Side-chain swaps in an antibody Fv designed against a PRC-barrel domain protein

Target, a PRC-barrel domain protein: MNAVEPVGLVRLDDTDLVLARSEDDVRGVTVTDSGGEEIGKVSSLFVDAEERRVRLVEVASGGLLGLGKEHRLIPVDAIVDVTEEKVVVGRTRDEIAEAPGYDPDLKEAQPPQYYDELYGYYGMSPFWSAGYRSPNYPFR

Starting Fv, numbered sequentially along each chain: VH: QVQLVQSGAEVKKPGASVKVSCKAFGYTFTSGGIHWVRQAPGQGLEWVGWIRPANGNTNYAQKFQGRVTMTRDTSISTAYMELSRLRSDDTAVYYCARLSSDNPESAIWGQGTMVTVSS VL: DIQMTQSPSSVSASVGDRVTIACRASESISSKLNWYQQRPGKAPQLLIYAASSLQSGVPSRFSGSGSGTDFTLTINSLQPEDFATYYCQQEYSSSRTFGGGTKLEIK

This is the structural model for those sequences.
């Protein structure tokens, strides 16, 4: 079975890329879980370089999840609401804490299996799959 | 006390620009959006656009696209709206406001800034 | 932008009357609708949010209902301070379009 790689994924903070929709830029916004508990802030965005649309939100917990310096990448498909004050993930705090971790200090790209595991964990269709359509967050 | 305080009234000629300021007090400036809403004399409320102070992201009403620029300075908790190529039908009171229902206790409006455009 | 249609544009009523104001959205906005009161010469004030939730300090004679595209604001037993202009406003999209307003005048 051949691994399917996420083509053209870039971390927004590491590029001069401009998002196709400026309203998709939710960096600095507080992230809450499905029960309204704060889990961190959006530290960066992972973007498809061709469409310039956000695929994953990088969340820095600041210790709120008990994760030390690890971040979490959350597929945009798992976001259920974006307001002026918060990004709401459709999972509990504990579920997000158990997701595959992301270390922002690692210089090596994540292996393709990481992204397969991440999307599998959330039960979401991968953005690199045939027929994928970006959701129109931040306002659903 | 949560408060938005706006700059004073302006009189401008057609073709000029105006920049209105909105200083926030009593809350974390970056926690929610700042909206700009105008009201021409005897008319209803018209949404102009908003800015997310946390990252500077903006969204403008289609009618104002290309003529309005919204900015902020987080170091002084102040948002700005600049409207260019003014015409007489831009005469209005311009309000800044927090419109979010996420924290309704902090849903507040500035006092308004009258902008008069006349030849 | 989502269009918000408000009716009536004005209404005359007496103290003690019951008044109903309608607001219709051009597409479903779920319950993401707010109502504002504006007294002459003053900035608007939030009255109701999320279609039916009263803002702190708002008298219980005010109520809101509806979801989807059709919403109402009801004022029971009008008081002198209720004579003002009322606006609905959607919070469903990134824009924040307002209805055209309903001016409530004393008879």

None of these antibodies has been made or assayed, and every structure and binding effect described here is a computed prediction.

1. Swapping heavy Gly33 to Met, in CDR-H1, is predicted to be beneficial. The glycine offers only a backbone hydrogen bond to Glu84, in a loop of the target. The methionine loses that bond but lays its side chain against target Glu84 and Phe139. Nearby, heavy Trp50 shifts from target Glu84 to Glu23, and the backbone of heavy Thr58 gains a hydrogen bond to target Ser22. A flexible, nonpolar side chain probably fills space that glycine leaves empty beside the aromatic ring. This mutant becomes the incumbent, the running best on which further swaps are made and judged.

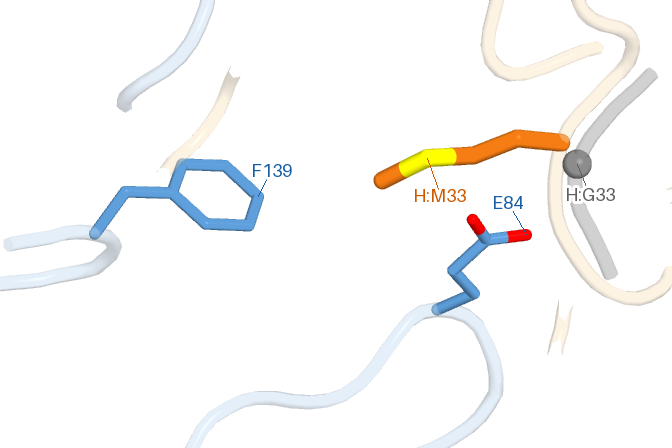
Heavy Gly33 to Met, with the old residue in gray, the new side chain in orange, and target Glu84 and Phe139 in blue. Each close-up shows one of several predicted models, with close polar atoms joined by dashes; a bond that most other predictions lack is treated as absent in the text.

2. With heavy Asp102 to Asn in CDR-H3 and light Ser94 to Leu in CDR-L3, computed binding goes down. Heavy Asn102 keeps the hydrogen bond and packing with target Thr83 and removes a negative charge close to target Glu85. However, it also gives up the aspartate's contact with Glu85, including a hydrogen bond to that residue's backbone. Light Ser94 rests against target Phe139, whereas the leucine meets target Glu23 instead. Relief of charge repulsion and new hydrogen bonds elsewhere apparently fail to make up for these changes, although neither swap can be blamed individually. Both are discarded.

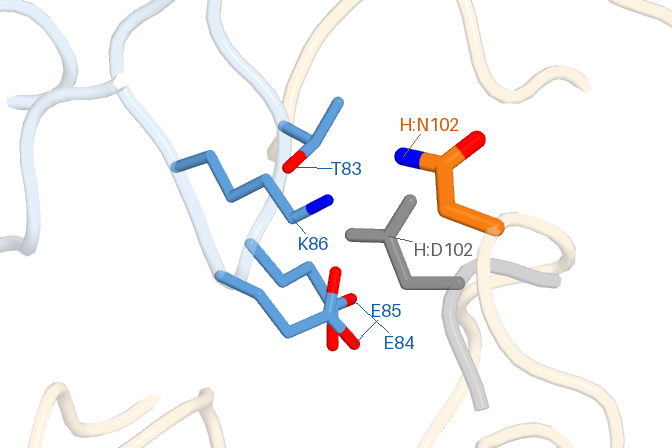
Heavy Asp102 to Asn, shown with target Thr83, Glu84, Glu85 and Lys86.

3. Light Ser94 to Thr is predicted to be neutral. Threonine preserves the contact with target Phe139 and also reaches target Glu23, while light Arg96 settles against target Glu84. There seems to be room for an extra methyl group here, but the added contact brings no evident advantage. The incumbent keeps its serine.

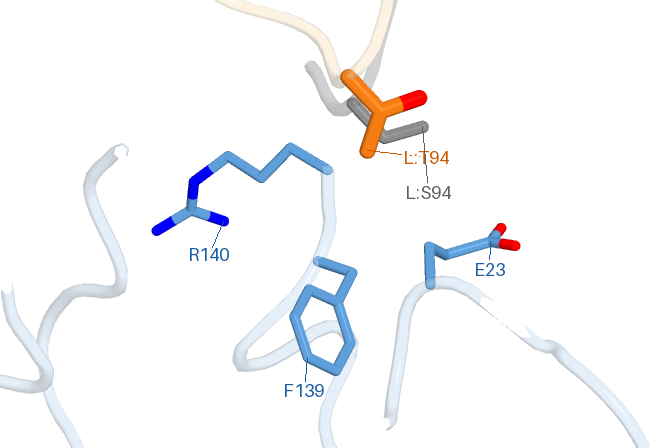
Light Ser94 to Thr beside target Glu23, Phe139 and Arg140.

4. Heavy Arg52 to Tyr in CDR-H2, combined with light Ser94 to Asp, is predicted to be strongly deleterious. The mutant cannot be placed reliably on the target, so only the old contacts can be read. In the incumbent, heavy Arg52 lies against target Val29 and hydrogen-bonds to the backbone of target Glu84, an arrangement that a rigid ring may be unable to copy. The aspartate puts a charge at a position that touches target Phe139. Together the swaps make the antibody more negative opposite an acidic surface, a plausible cause of the loss, though their separate effects are unknown. Neither is kept.

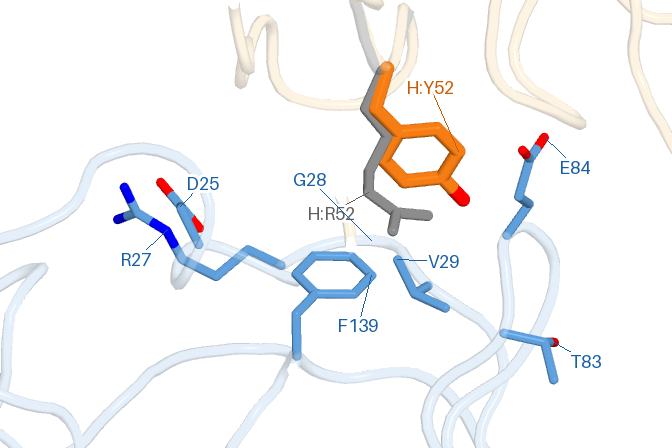
Heavy Arg52 to Tyr, with the mutant laid onto the incumbent's pose near target Asp25, Val29, Glu84 and Phe139.

5. When heavy Gly32 is swapped to Ser in CDR-H1, computed binding goes up. The glycine only grazes target Glu84 and Glu85, while the serine sits against Glu85. Its neighbors also engage this loop more fully: heavy Met33 forms a backbone-to-backbone hydrogen bond with target Glu84, and heavy Ser100 gains a backbone hydrogen bond to the same residue and contact with target Glu85. Serine may both fill a small gap and steady a loop that glycine leaves flexible. The mutant takes over as the incumbent.

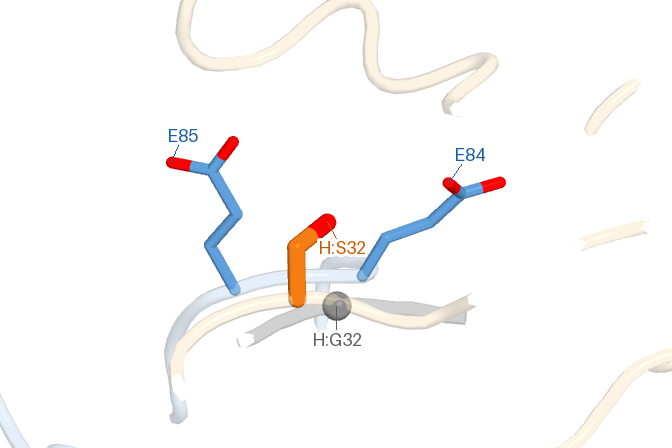
Heavy Gly32 to Ser, next to target Glu84 and Glu85.

6. Heavy Ala54 to Val and heavy Asn57 to Gly, both in CDR-H2, are together predicted to be helpful. The valine contacts target Gly28 just as the alanine does. The glycine surrenders the asparagine's hydrogen bonds to the backbone of target Ser22 and Asp25, retaining only a faint contact with Ser22. In exchange, heavy Thr58 pairs its backbone with that of target Glu23, heavy Asn59 leans on Glu23, and heavy Asn55 closes against target Asp25. Removing a side chain may let the loop seat more closely, but this mutant alone cannot apportion the credit. Both swaps enter the incumbent.

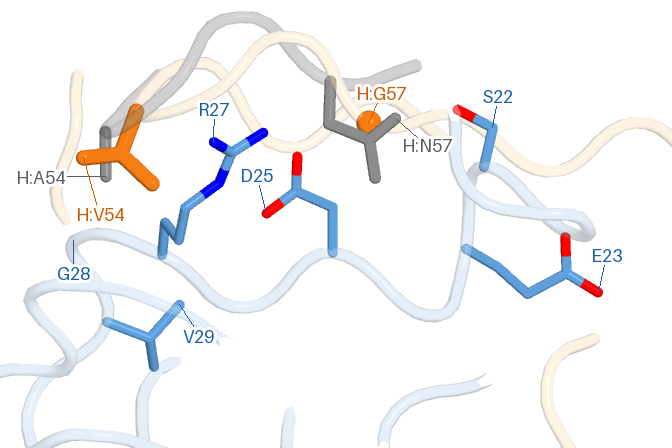
Heavy Ala54 to Val and heavy Asn57 to Gly, with target Ser22, Glu23, Asp25 and Gly28.

7. Heavy Ser100 to Asn, in CDR-H3, leaves computed binding essentially unchanged. The serine lies against target Glu84 and hydrogen-bonds to target Glu85, whereas the asparagine merely brushes Glu84. The contacts do not explain why this costs nothing, unless the serine's interactions contribute little in the first place. The swap is not carried forward.

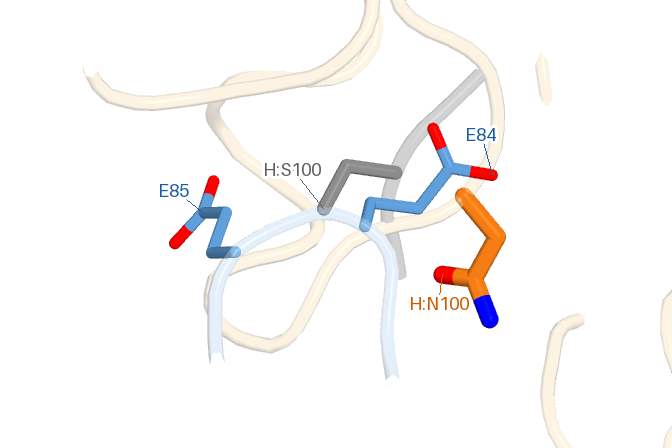
Heavy Ser100 to Asn, shown with target Glu84 and Glu85.

8. Light Arg96 to Lys, in CDR-L3, is predicted to be harmless. The arginine forms a salt bridge with target Glu84, which the shorter lysine scarcely reaches. Elsewhere, heavy Asn55 gains a hydrogen bond to target Asp25. That bond may compensate, or a positive charge in the vicinity of the glutamate may suffice without direct pairing. The incumbent retains arginine.

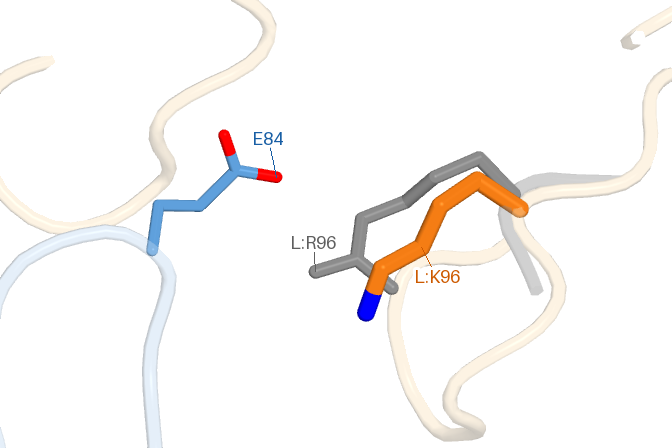
Light Arg96 to Lys beside target Glu84.

9. Computed binding goes down on swapping heavy Asn55 to Leu in CDR-H2. The asparagine hydrogen-bonds to the backbone of target Asp25 and Arg27 and nestles against Asp25. Leucine has no polar side-chain group and simply rests on Arg27. The backbone pairing of heavy Thr58 with target Glu23 also disappears, as do the packing and hydrogen bond between heavy Asp102 and target Glu85. The exposed backbone of this target loop seems to need a polar partner. The incumbent stands.

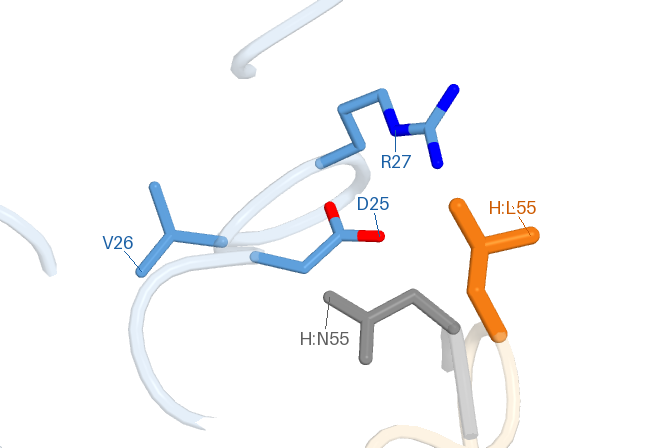
Heavy Asn55 to Leu, with target Asp25, Val26 and Arg27.

10. For light Ser94 to Ala, the predicted effect is neutral. Alanine touches target Phe139 as serine does, which suggests that the hydroxyl is dispensable. Heavy Ser100 and Asp102 lose some of their contacts with the target loop from Thr83 to Glu85, at no apparent cost. Serine stays in the incumbent.

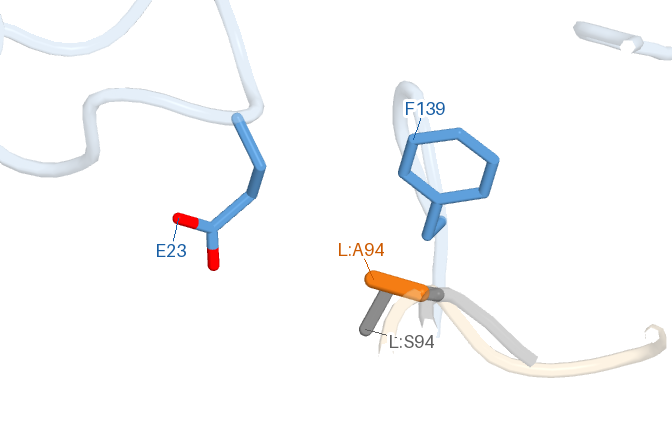
Light Ser94 to Ala, next to target Glu23 and Phe139.

11. Heavy Asn55 to Asp is predicted to be severely harmful. No trustworthy bound arrangement emerges, so the explanation rests on the asparagine's bonds to the backbone of target Asp25 and Arg27. Aspartate has nearly the same shape, but its charged side chain cannot donate a hydrogen bond, and it would sit beside the acidic Asp25. Repulsion added to lost bonding could explain why it fares worse than leucine. The mutant is set aside.

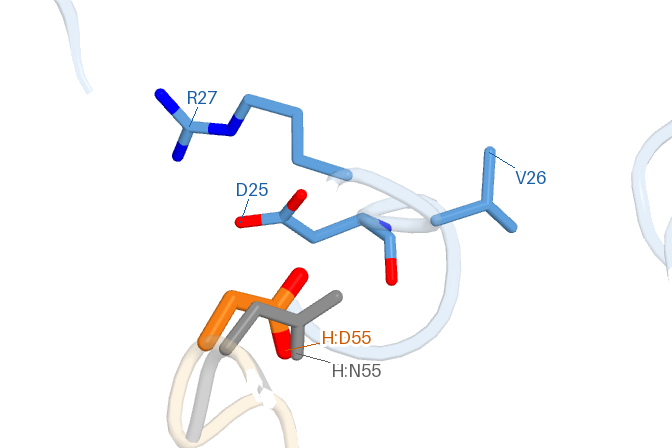
Heavy Asn55 to Asp, with the mutant laid onto the incumbent's pose beside target Asp25, Val26 and Arg27.

12. Reverting heavy Val54 to Ala leaves computed binding about level. Either residue contacts target Gly28, and with alanine present heavy Asn55 also rests against target Arg27. Because this mutant keeps heavy Gly57, it separates the swaps of mutant 6 and points to heavy Asn57 to Gly as the source of that gain. The incumbent continues with valine.

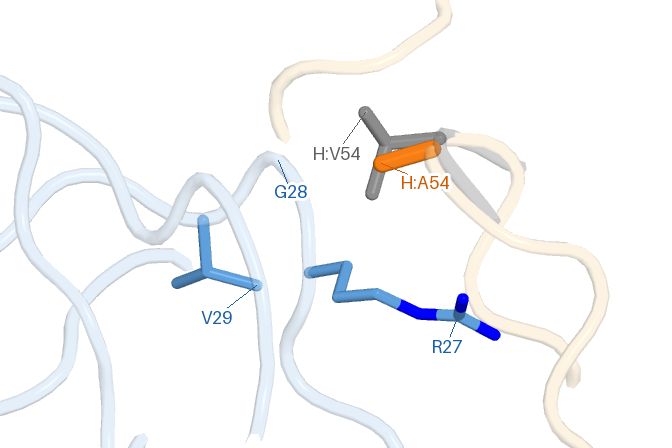
Heavy Val54 to Ala, shown with target Arg27, Gly28 and Val29.

13. The pairing of heavy Met33 to His in CDR-H1 with heavy Thr58 to Tyr in CDR-H2 is predicted to be neutral. Histidine maintains packing and a backbone hydrogen bond with target Glu84 but lets go of target Phe139. Tyrosine keeps the backbone bonds to target Ser22 and Glu23, replacing threonine's side-chain hydrogen bond to Ser22 with packing. Heavy Trp50 also leaves target Phe139, and heavy Arg52 trades target Val29 and Thr83 for the backbone of target Glu23 and Asp25. Gains and losses may cancel, so neither swap is shown to be neutral alone. The incumbent is unchanged.

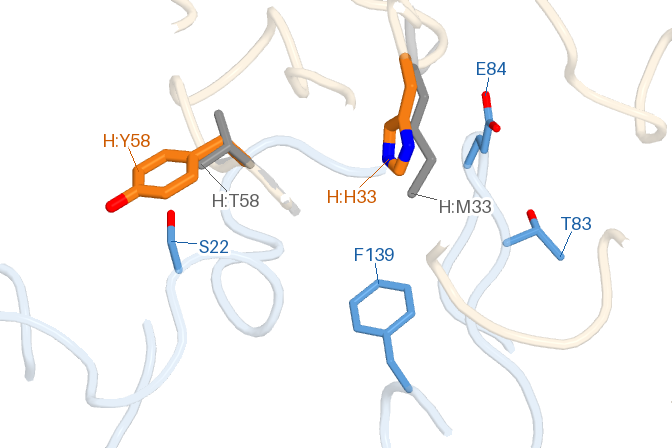
Heavy Met33 to His and heavy Thr58 to Tyr, with target Ser22, Thr83, Glu84 and Phe139.

14. Swapping heavy Asn55 to Ser is predicted to be harmless. Serine loses the bond to the backbone of target Arg27, but still lies against target Asp25 and hydrogen-bonds to its backbone. Set beside the leucine and aspartate mutants, this suggests that the position needs a small, uncharged hydrogen-bond donor. The incumbent keeps asparagine.

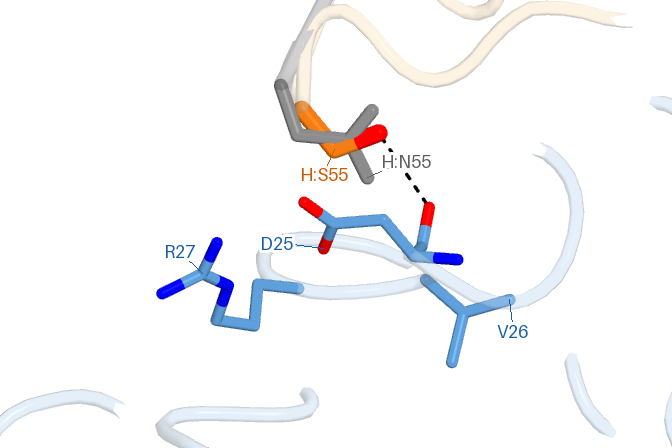
Heavy Asn55 to Ser beside target Asp25, Val26 and Arg27.

The best design overall is mutant 6, which is predicted to bind far better than the starting Fv. Its swaps are all in the heavy chain: Gly32 to Ser, Gly33 to Met, Ala54 to Val and Asn57 to Gly.

Final Fv: VH: QVQLVQSGAEVKKPGASVKVSCKAFGYTFTSSMIHWVRQAPGQGLEWVGWIRPVNGGTNYAQKFQGRVTMTRDTSISTAYMELSRLRSDDTAVYYCARLSSDNPESAIWGQGTMVTVSS VL: DIQMTQSPSSVSASVGDRVTIACRASESISSKLNWYQQRPGKAPQLLIYAASSLQSGVPSRFSGSGSGTDFTLTINSLQPEDFATYYCQQEYSSSRTFGGGTKLEIK

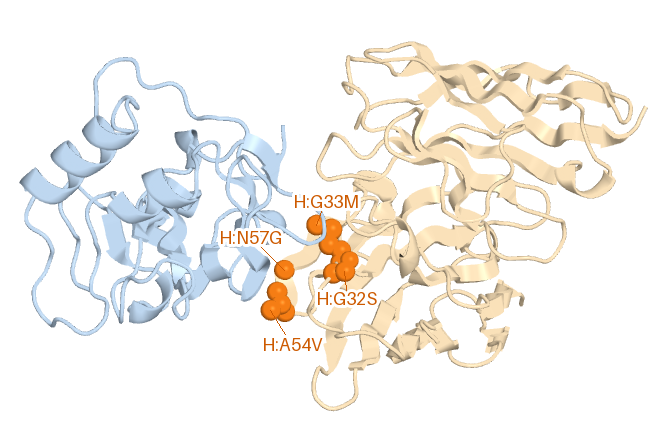
The whole final complex, with the target in pale blue, the antibody in pale orange, and side chains that differ from the start as orange spheres.

The predictions favor a binder that surrounds the target's acidic loop at Glu84 and Glu85 with close packing, hydrogen bonds and positive charge. In CDR-H1, side chains do better than glycine: a small serine at heavy 32 meets target Glu85, and a larger methionine at heavy 33 spans target Glu84 and Phe139. Heavy His35 and light Arg96 bond to target Glu84, with lysine an acceptable substitute for the arginine, while heavy Arg98 and light Lys32 form salt bridges with target Glu85 and Asp81, respectively. Heavy Trp50 covers target Glu23 and Phe139, and light Tyr92 meets target Arg140. Apart from light Arg96, these supporting residues are never varied, so their importance is inferred from modelled contacts alone.

Along the target stretch from Ser22 to Val29, the predictions favor a CDR-H2 that bonds to the target backbone, with glycine at heavy 57 and a neutral donor such as asparagine or serine at heavy 55. There is latitude at heavy 54 (alanine or valine), heavy 100 (serine or asparagine) and light 94 (serine, threonine or alanine). They disfavor leucine and especially aspartate at heavy 55. They also argue for keeping heavy Arg52 and Asp102 and avoiding a bulky or acidic residue at light 94, though that evidence comes only from paired swaps. Above all, they disfavor added negative charge facing this acidic surface, a feature shared by the mutants with the steepest computed losses.